The starting design is an 82-residue minibinder that lays two helices, joined by a loop, against a phage transcriptional regulator of the ArpU family. All structures and binding outcomes here are computed predictions, with no affinity measurements behind them.

Target sequence: MYDLGLIPDYYETARKAKQFLNHNFQHYLNLCGMHRNQLSSPQLSPAPGSTYQNGVEKSVIAEAQDDIDIAEPARRAVSAIYRAMENCTDTMLKPYRRILLGTFIEGKTIPQLSLEIHLSEKSISTKKNDALCEFADRLEFWKRVYKCPEISNLIVRKN

Starting binder: DIKKKLLKEYEKFMKDIKKQYKEAYKDVKKAIENNPEMSGEEVVDLLLAFGRYALHKLKQIKDLVKELKEIYEEAKKEAKNN

A model of the two together, with the target as the first chain:
């Protein structure tokens, strides 16, 4: 109970987080040559996927571009975002990680998640908003770990 | 039975929490070690952010225990009504 004077705007925070995951996250994936389904298979690292495995090629390109690797910030952002989703609550009543990964990585719909998790579609829809708000909180930590200052604070406060 | 189910859910969650915390600690350590240009102020800011992360993990444990208590109380009501 650290900020008793400011009330989070749950709907606006959830909306901003959803827009961010649909648009900004996709933009970062495009910049670093990744697809969402690649994140569900291999273990994440600061330089994920096939672009990381071409480390020698990446080093040569960076050297030729005088220490510029324009995909590196995007790879860090993708890592921070995935970690934030992965670190959300995942209990029987709060299956936020399952909802976030299912929705934004695996492309599942609310009806599909309802069948998988065994909760009503209404319950999944409500919990999705809660999950998005928790994601926004978790992202504030992970963006510091991966040095992504360009990622704005998604938490909206009433005032 | 209900007690066995409660312990199983608690253990599953705690295993997940311990893994997440251990990995976050390693990542914070790597972020500092791999960036020697970080100022002392930036290191302190990151360590404070990790402190808030740890507090949030404790809140997740508290939320879990509250959920398990609710499940137990509901199961106790059902058994009494039979």
């Amino acid at each position: 109970m650290y900020d008793l004077g400011l009330i989070p705007d749950y709907y606006e925070t959830a909306r901003k987080a959803k827009q961010f995951l649909n648009h900004n996250f996709q933009h970062y994936l495009n910049l670093c040559g990744m697809h969402r389904n690649q994140l569900s298979s291999p273990q994440l690292s600061p330089a994920p996927g096939s672009t990381y495995q071409n480390g020698v090629e990446k080093s040569v390109i960076a050297e030729a571009q005088d220490d510029i690797d324009i995909a590196e910030p995007a790879r860090r952002a993708v890592s921070a975002i995935y970690r934030a989703m992965e670190n959300c609550t995942d209990t029987m009543l709060k299956p936020y990680r399952r909802i976030l990964l299912g929705t934004f990585i695996e492309g599942k719909t609310i009806p599909q998640l309802s069948l998988e998790i065994h909760l009503s579609e209404k319950s999944i829809s409500t919990k999705k908003n809660d999950a998005l708000c928790e994601f926004a909180d978790r992202l504030e930590f992970w963006k510091r770990v991966y040095k992504c200052p360009e990622i704005s604070n998604l938490i909206v406060r009433k005032n | 039975d209900i007690k066995k189910k409660l312990l199983k859910e608690y253990e599953k969650f705690m295993k997940d929490i311990k893994k997440q915390y251990k990995e976050a600690y390693k990542d914070v350590k790597k972020a500092i070690e791999n960036n020697p240009e970080m100022s002392g102020e930036e290191v302190v800011d990151l360590l404070l952010a990790f402190g808030r992360y740890a507090l949030h993990k404790l809140k997740q444990i508290k939320d879990l225990v509250k959920e398990l208590k609710e499940i137990y109380e509901e199961a106790k009501k059902e058994a009494k009504n039979n």

In the middle of the interface, binder Phe50 and Tyr53 rest on target Phe141, while binder Lys57 and Gln60 hydrogen-bond to the backbone of target Asn87. The binder's loop lies near target Lys147, and the opposite ends of its helices meet a target loop that includes Thr91, Met92 and Leu93. Each round alters the best design so far and is judged against it.

## Round 1: Leu46 and His56

The replacements are p.Leu46Glu and p.His56Arg, both in helix 2. Leu46 lies against target Arg144 and Val145, while His56 touches target Glu134 and hydrogen-bonds to Arg138. Predicted binding is sharply reduced, and the variant cannot be placed reliably. A charge beside nonpolar Val145 or repulsion from Arg138 could be responsible, but the effects cannot be separated.

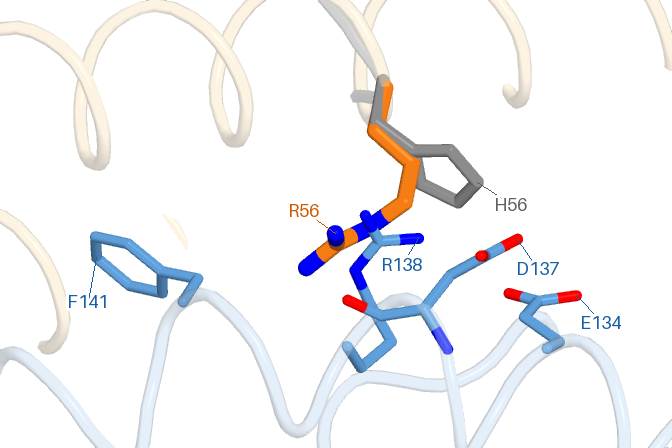
The p.His56Arg replacement, overlaid on the earlier pose, with the old side chain gray, the new one orange and target Glu134, Asp137, Arg138 and Phe141 blue. The close-ups each come from a single predicted structure, whose polar contacts are dashed; some don't hold up in repeat predictions, and the text doesn't count them.

## Round 2: Gln60

In helix 2, p.Gln60Phe replaces an amide that hydrogen-bonds to target Thr89, Glu134 and the Asn87 backbone. The result is greatly reduced predicted binding, with no trustworthy pose. A phenyl ring cannot make those bonds and is probably too bulky for this polar site.

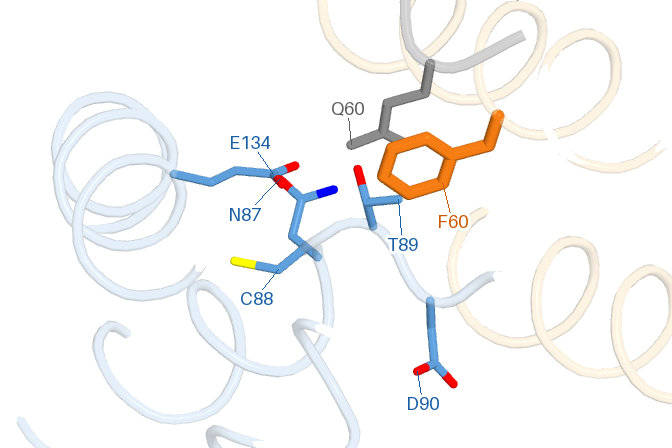
The p.Gln60Phe site with target Asn87, Cys88, Thr89, Asp90 and Glu134.

## Round 3: Asp63

Further along helix 2, p.Asp63His changes a residue that forms a salt bridge with target Lys94. Predicted binding is improved, and His63 is carried forward.

The histidine only grazes Lys94. Elsewhere, binder Asp27 gains a hydrogen bond to target Tyr146, binder Ala49 takes over from Ala24 against target Phe141, and binder Glu9 leaves target Met92. The local contacts do not explain the gain, which may reflect a small shift in seating.

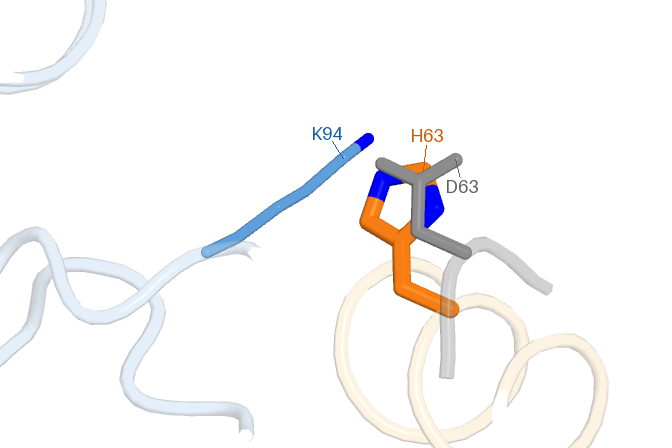
The p.Asp63His site with target Lys94.

## Round 4: Glu37 and Glu70

This round pairs p.Glu37Gln in the loop with p.Glu70Asp in helix 2. Glu37 forms a salt bridge with target Lys147, and Glu70 just brushes target Leu93. Predicted binding is heavily reduced, leaving the pose uncertain. Losing the charge pair may matter, as may aspartate's poorer helix-forming tendency, but neither replacement is tested alone.

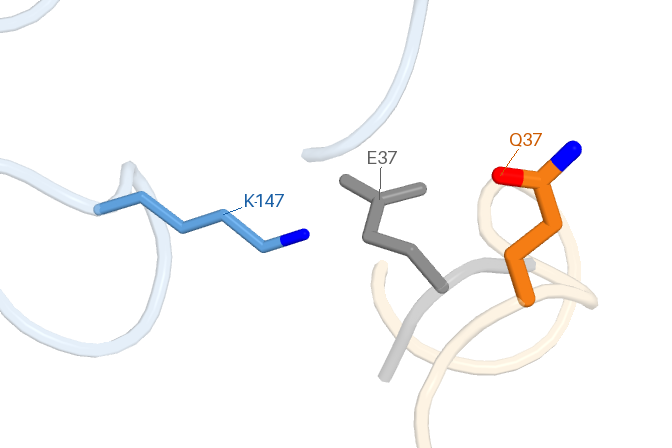
The p.Glu37Gln site with target Lys147.

## Round 5: Ala24 and Glu67

Next come p.Ala24Gly and p.Glu67Ala. Ala24, in helix 1, sits against target Trp142. Glu67, in helix 2, hydrogen-bonds to target Thr91 and the backbone of Met92 and Leu93. Together the replacements leave predicted binding much reduced, and no dependable complex emerges. Alanine cannot supply those hydrogen bonds, and glycine gives up packing and tends to loosen helices, so either could contribute.

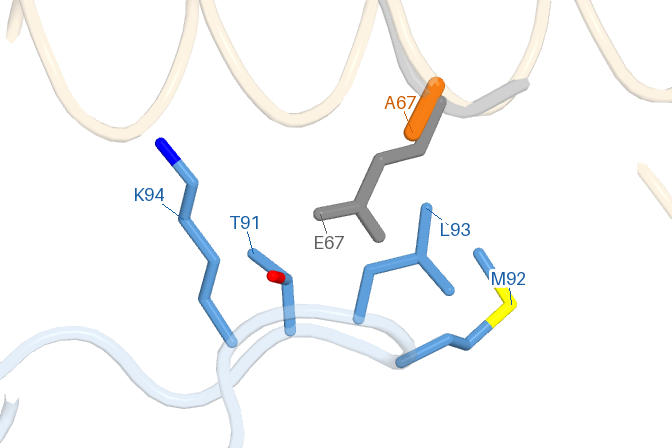
The p.Glu67Ala replacement on the earlier pose, with target Thr91, Met92, Leu93 and Lys94.

## Round 6: Glu9 and Glu23

Helix 1 receives p.Glu9Tyr and p.Glu23Gln. Glu9 has no consistent partner, while Glu23 forms a salt bridge with target Arg83 but also lies near the negatively charged target Glu86. The pair improves predicted binding, and both join His63 in the best design so far.

Tyr9 now rests on target Met92, and Gln23 stays against Arg83. Added nonpolar contact, relief of charge repulsion, or both may account for the gain.

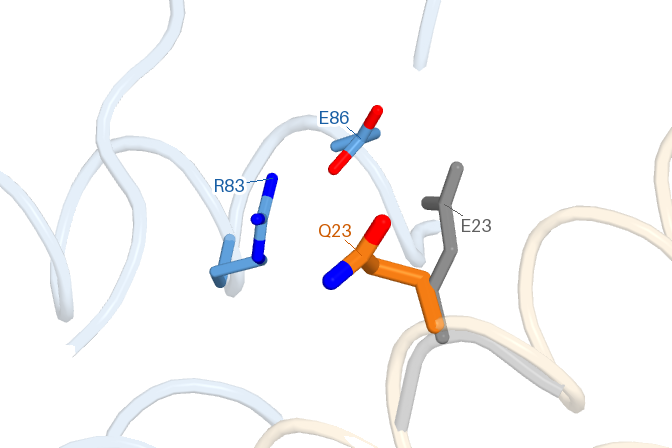
The p.Glu23Gln site with target Arg83 and Glu86.

## Round 7: Phe13

The replacement p.Phe13Val exchanges a helix 1 ring that leans on target Thr91. Predicted binding is reduced. Valine scarcely reaches Thr91, and several distant contacts rearrange, including loss of the bond from binder Asp27 to target Tyr146. The position seems to need a longer side chain.

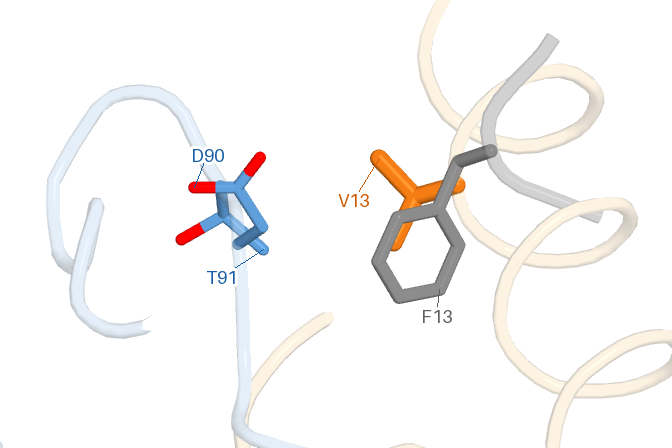
The p.Phe13Val site with target Asp90 and Thr91.

## Round 8: His63

With p.His63Asp, the histidine that skims target Lys94 returns to the starting residue. This reduces predicted binding, so His63 stays. The salt bridge reappears, but binder Lys59 also comes close to Lys94, and that repulsion may offset it. As round 3 suggests, a salt bridge need not be a net benefit.

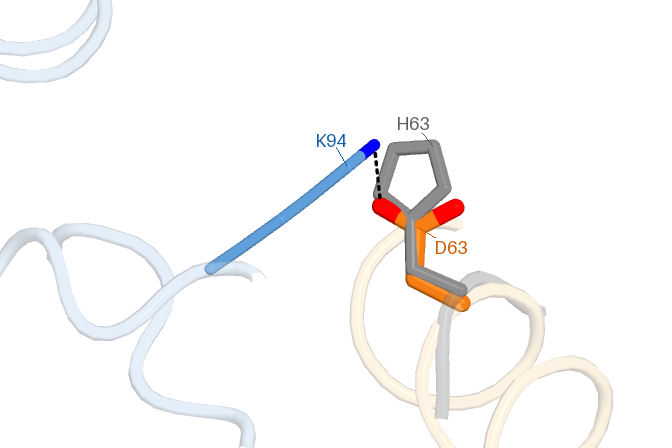
The p.His63Asp site with target Lys94.

## Round 9: Phe50

In helix 2, p.Phe50Ile replaces a ring that lies against target Phe141. Predicted binding is strongly reduced, and the binder finds no convincing placement. Isoleucine is also hydrophobic, so the size and flat face of the ring are probably what count.

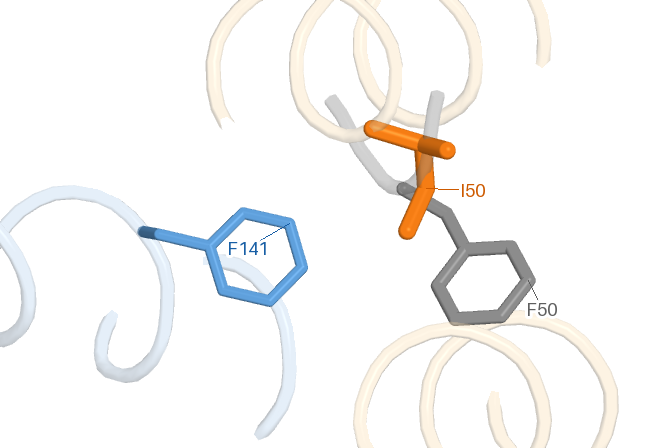
The p.Phe50Ile site with target Phe141.

## Round 10: Asp27 and Lys57

Here p.Asp27Met accompanies p.Lys57Gln. Asp27, in helix 1, pairs with target Arg83, hydrogen-bonds to Tyr146 and touches Pro48 and Trp142. Lys57, in helix 2, hydrogen-bonds to target Asn87. A large reduction in predicted binding follows.

Met27 lies against target Gln65, Trp142, Val145 and Tyr146, while Gln57 bonds to target Arg138. Binder Gln20 and His56 lose their hydrogen bonds to the target. The new packing apparently cannot repay the disrupted polar network, though each replacement's share is unknown.

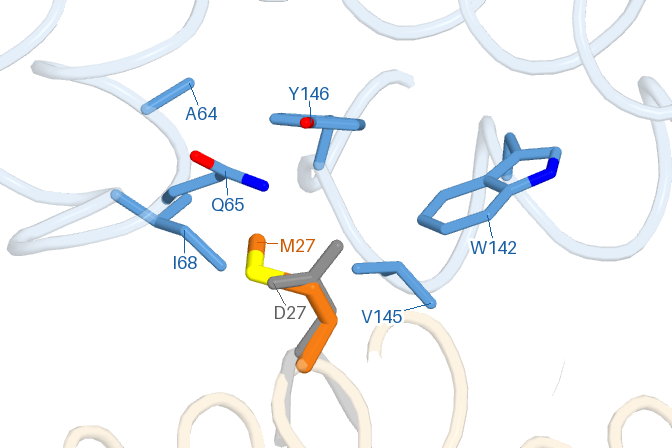
The p.Asp27Met site, with the old binder overlaid on the new pose, and target Ala64, Gln65, Ile68, Trp142, Val145 and Tyr146.

## Round 11: Asp16

In helix 1, p.Asp16Asn neutralizes the salt-bridge partner of target Arg97. Predicted binding is essentially unchanged, and Asp16 is retained. Asn16 makes no lasting contact, and binder Gln60 loses its bond to target Glu134, which suggests that neither interaction contributes much.

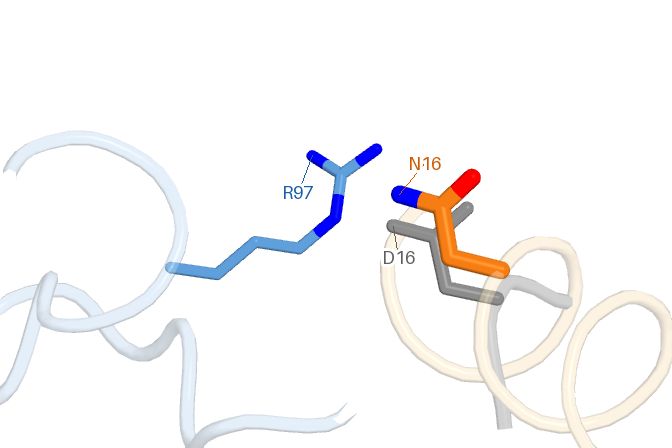
The p.Asp16Asn site with target Arg97.

## Round 12: Phe13 and Glu67

The replacements p.Phe13Thr and p.Glu67Leu face the same target loop, where the ring meets Thr91 and the carboxylate bonds to Thr91 and the neighboring backbone. Predicted binding is severely reduced, with no reliable pose. Threonine may be too short, as valine seems to be, and leucine's side chain cannot accept hydrogen bonds. Both could play a part.

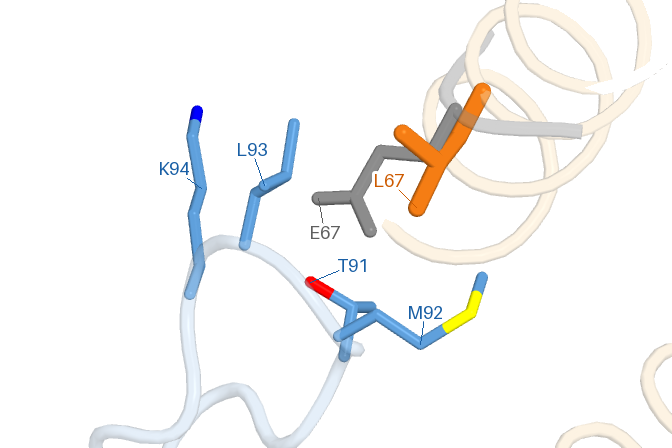
The p.Glu67Leu replacement on the earlier pose, with target Thr91, Met92, Leu93 and Lys94.

## Round 13: Asp45 and Glu67

Helix 2 takes p.Asp45Glu and p.Glu67Arg. Asp45 makes only glancing contact with target Arg144, whereas Glu67 bonds to the target loop from Thr91 to Leu93. Predicted binding is greatly reduced, and the arrangement of the complex is unclear. Arginine, a hydrogen-bond donor, probably suits the backbone NH groups poorly. All three variants lacking Glu67 fare badly, although each carries a second replacement.

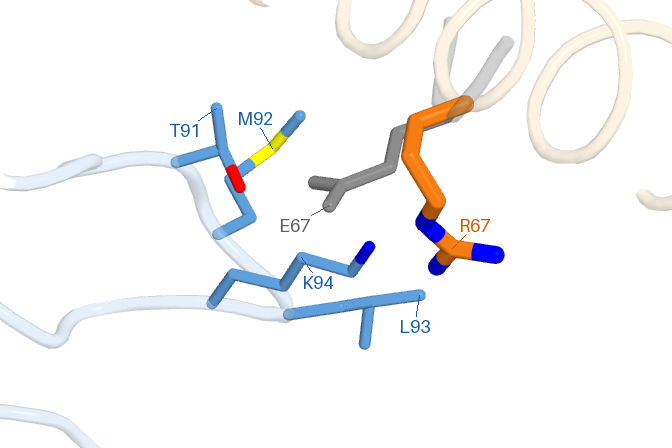
The p.Glu67Arg replacement on the earlier pose, with target Thr91, Met92, Leu93 and Lys94.

## Round 14: Asp27

The single replacement p.Asp27Trp exchanges the carboxylate that links target Arg83 and Tyr146. It sharply reduces predicted binding. Trp27 touches only target Trp142, and binder Lys57 and Gln60 each lose a hydrogen bond to target Asn87. As with methionine, a larger, uncharged side chain seems unable to stand in for the small acid.

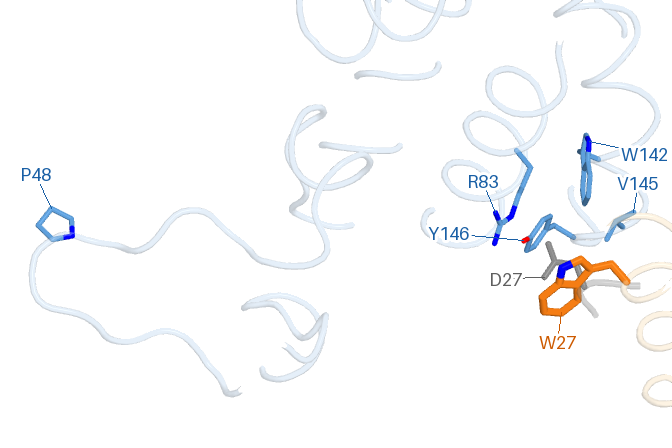
The p.Asp27Trp site with target Pro48, Arg83, Trp142, Val145 and Tyr146.

## Round 15: Ala31

Near the end of helix 1, p.Ala31Ile enlarges a residue that touches target Val145. Predicted binding is reduced by a wide margin. Ile31 keeps that contact and adds target Lys147, so the contacts offer no explanation. Crowding by the branched side chain is one possibility.

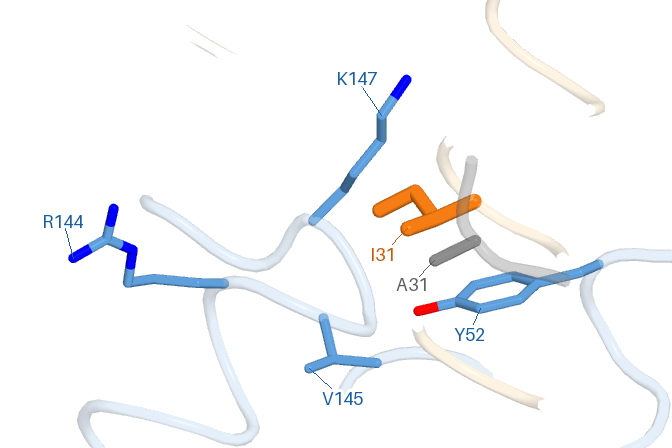
The p.Ala31Ile site with target Tyr52, Arg144, Val145 and Lys147.

## What the target favors

The best design overall comes from round 6 and carries p.Glu9Tyr, p.Glu23Gln and p.Asp63His. Its predicted binding is greatly improved over the start, and its interface is modelled with confidence.

Final binder: DIKKKLLKYYEKFMKDIKKQYKQAYKDVKKAIENNPEMSGEEVVDLLLAFGRYALHKLKQIKHLVKELKEIYEEAKKEAKNN

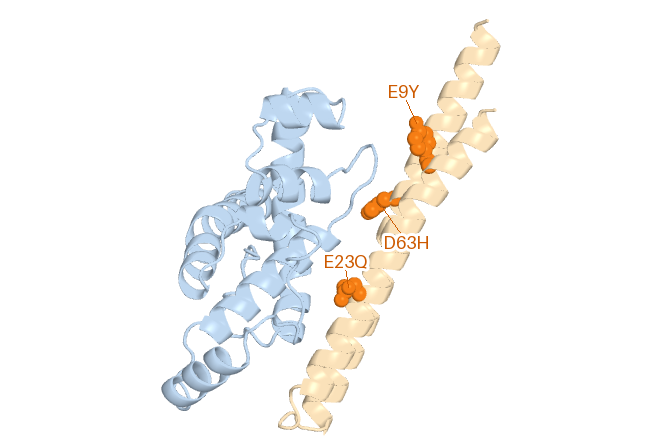
The final complex, with the target pale blue, the binder pale orange and side chains that differ from the start as orange spheres.

The predictions favor aromatic rings at binder positions 50 and 13, against target Phe141 and Thr91 respectively. They also favor a small acid at 27 for target Arg83 and Tyr146, an amide at 60 for the target's Asn87 backbone, and a small residue at 31. Paired replacements give less certain support to glutamate at binder positions 67 and 37, and to tyrosine at 9 together with glutamine at 23.

Not every salt bridge appears necessary: the charge at binder position 16 is dispensable, and histidine outperforms aspartate at 63. The changes to avoid, by these predictions, are trading the rings at 13 and 50 for smaller branched side chains, putting bulky hydrophobic groups at polar positions 27 and 60, and adding branched bulk at 31.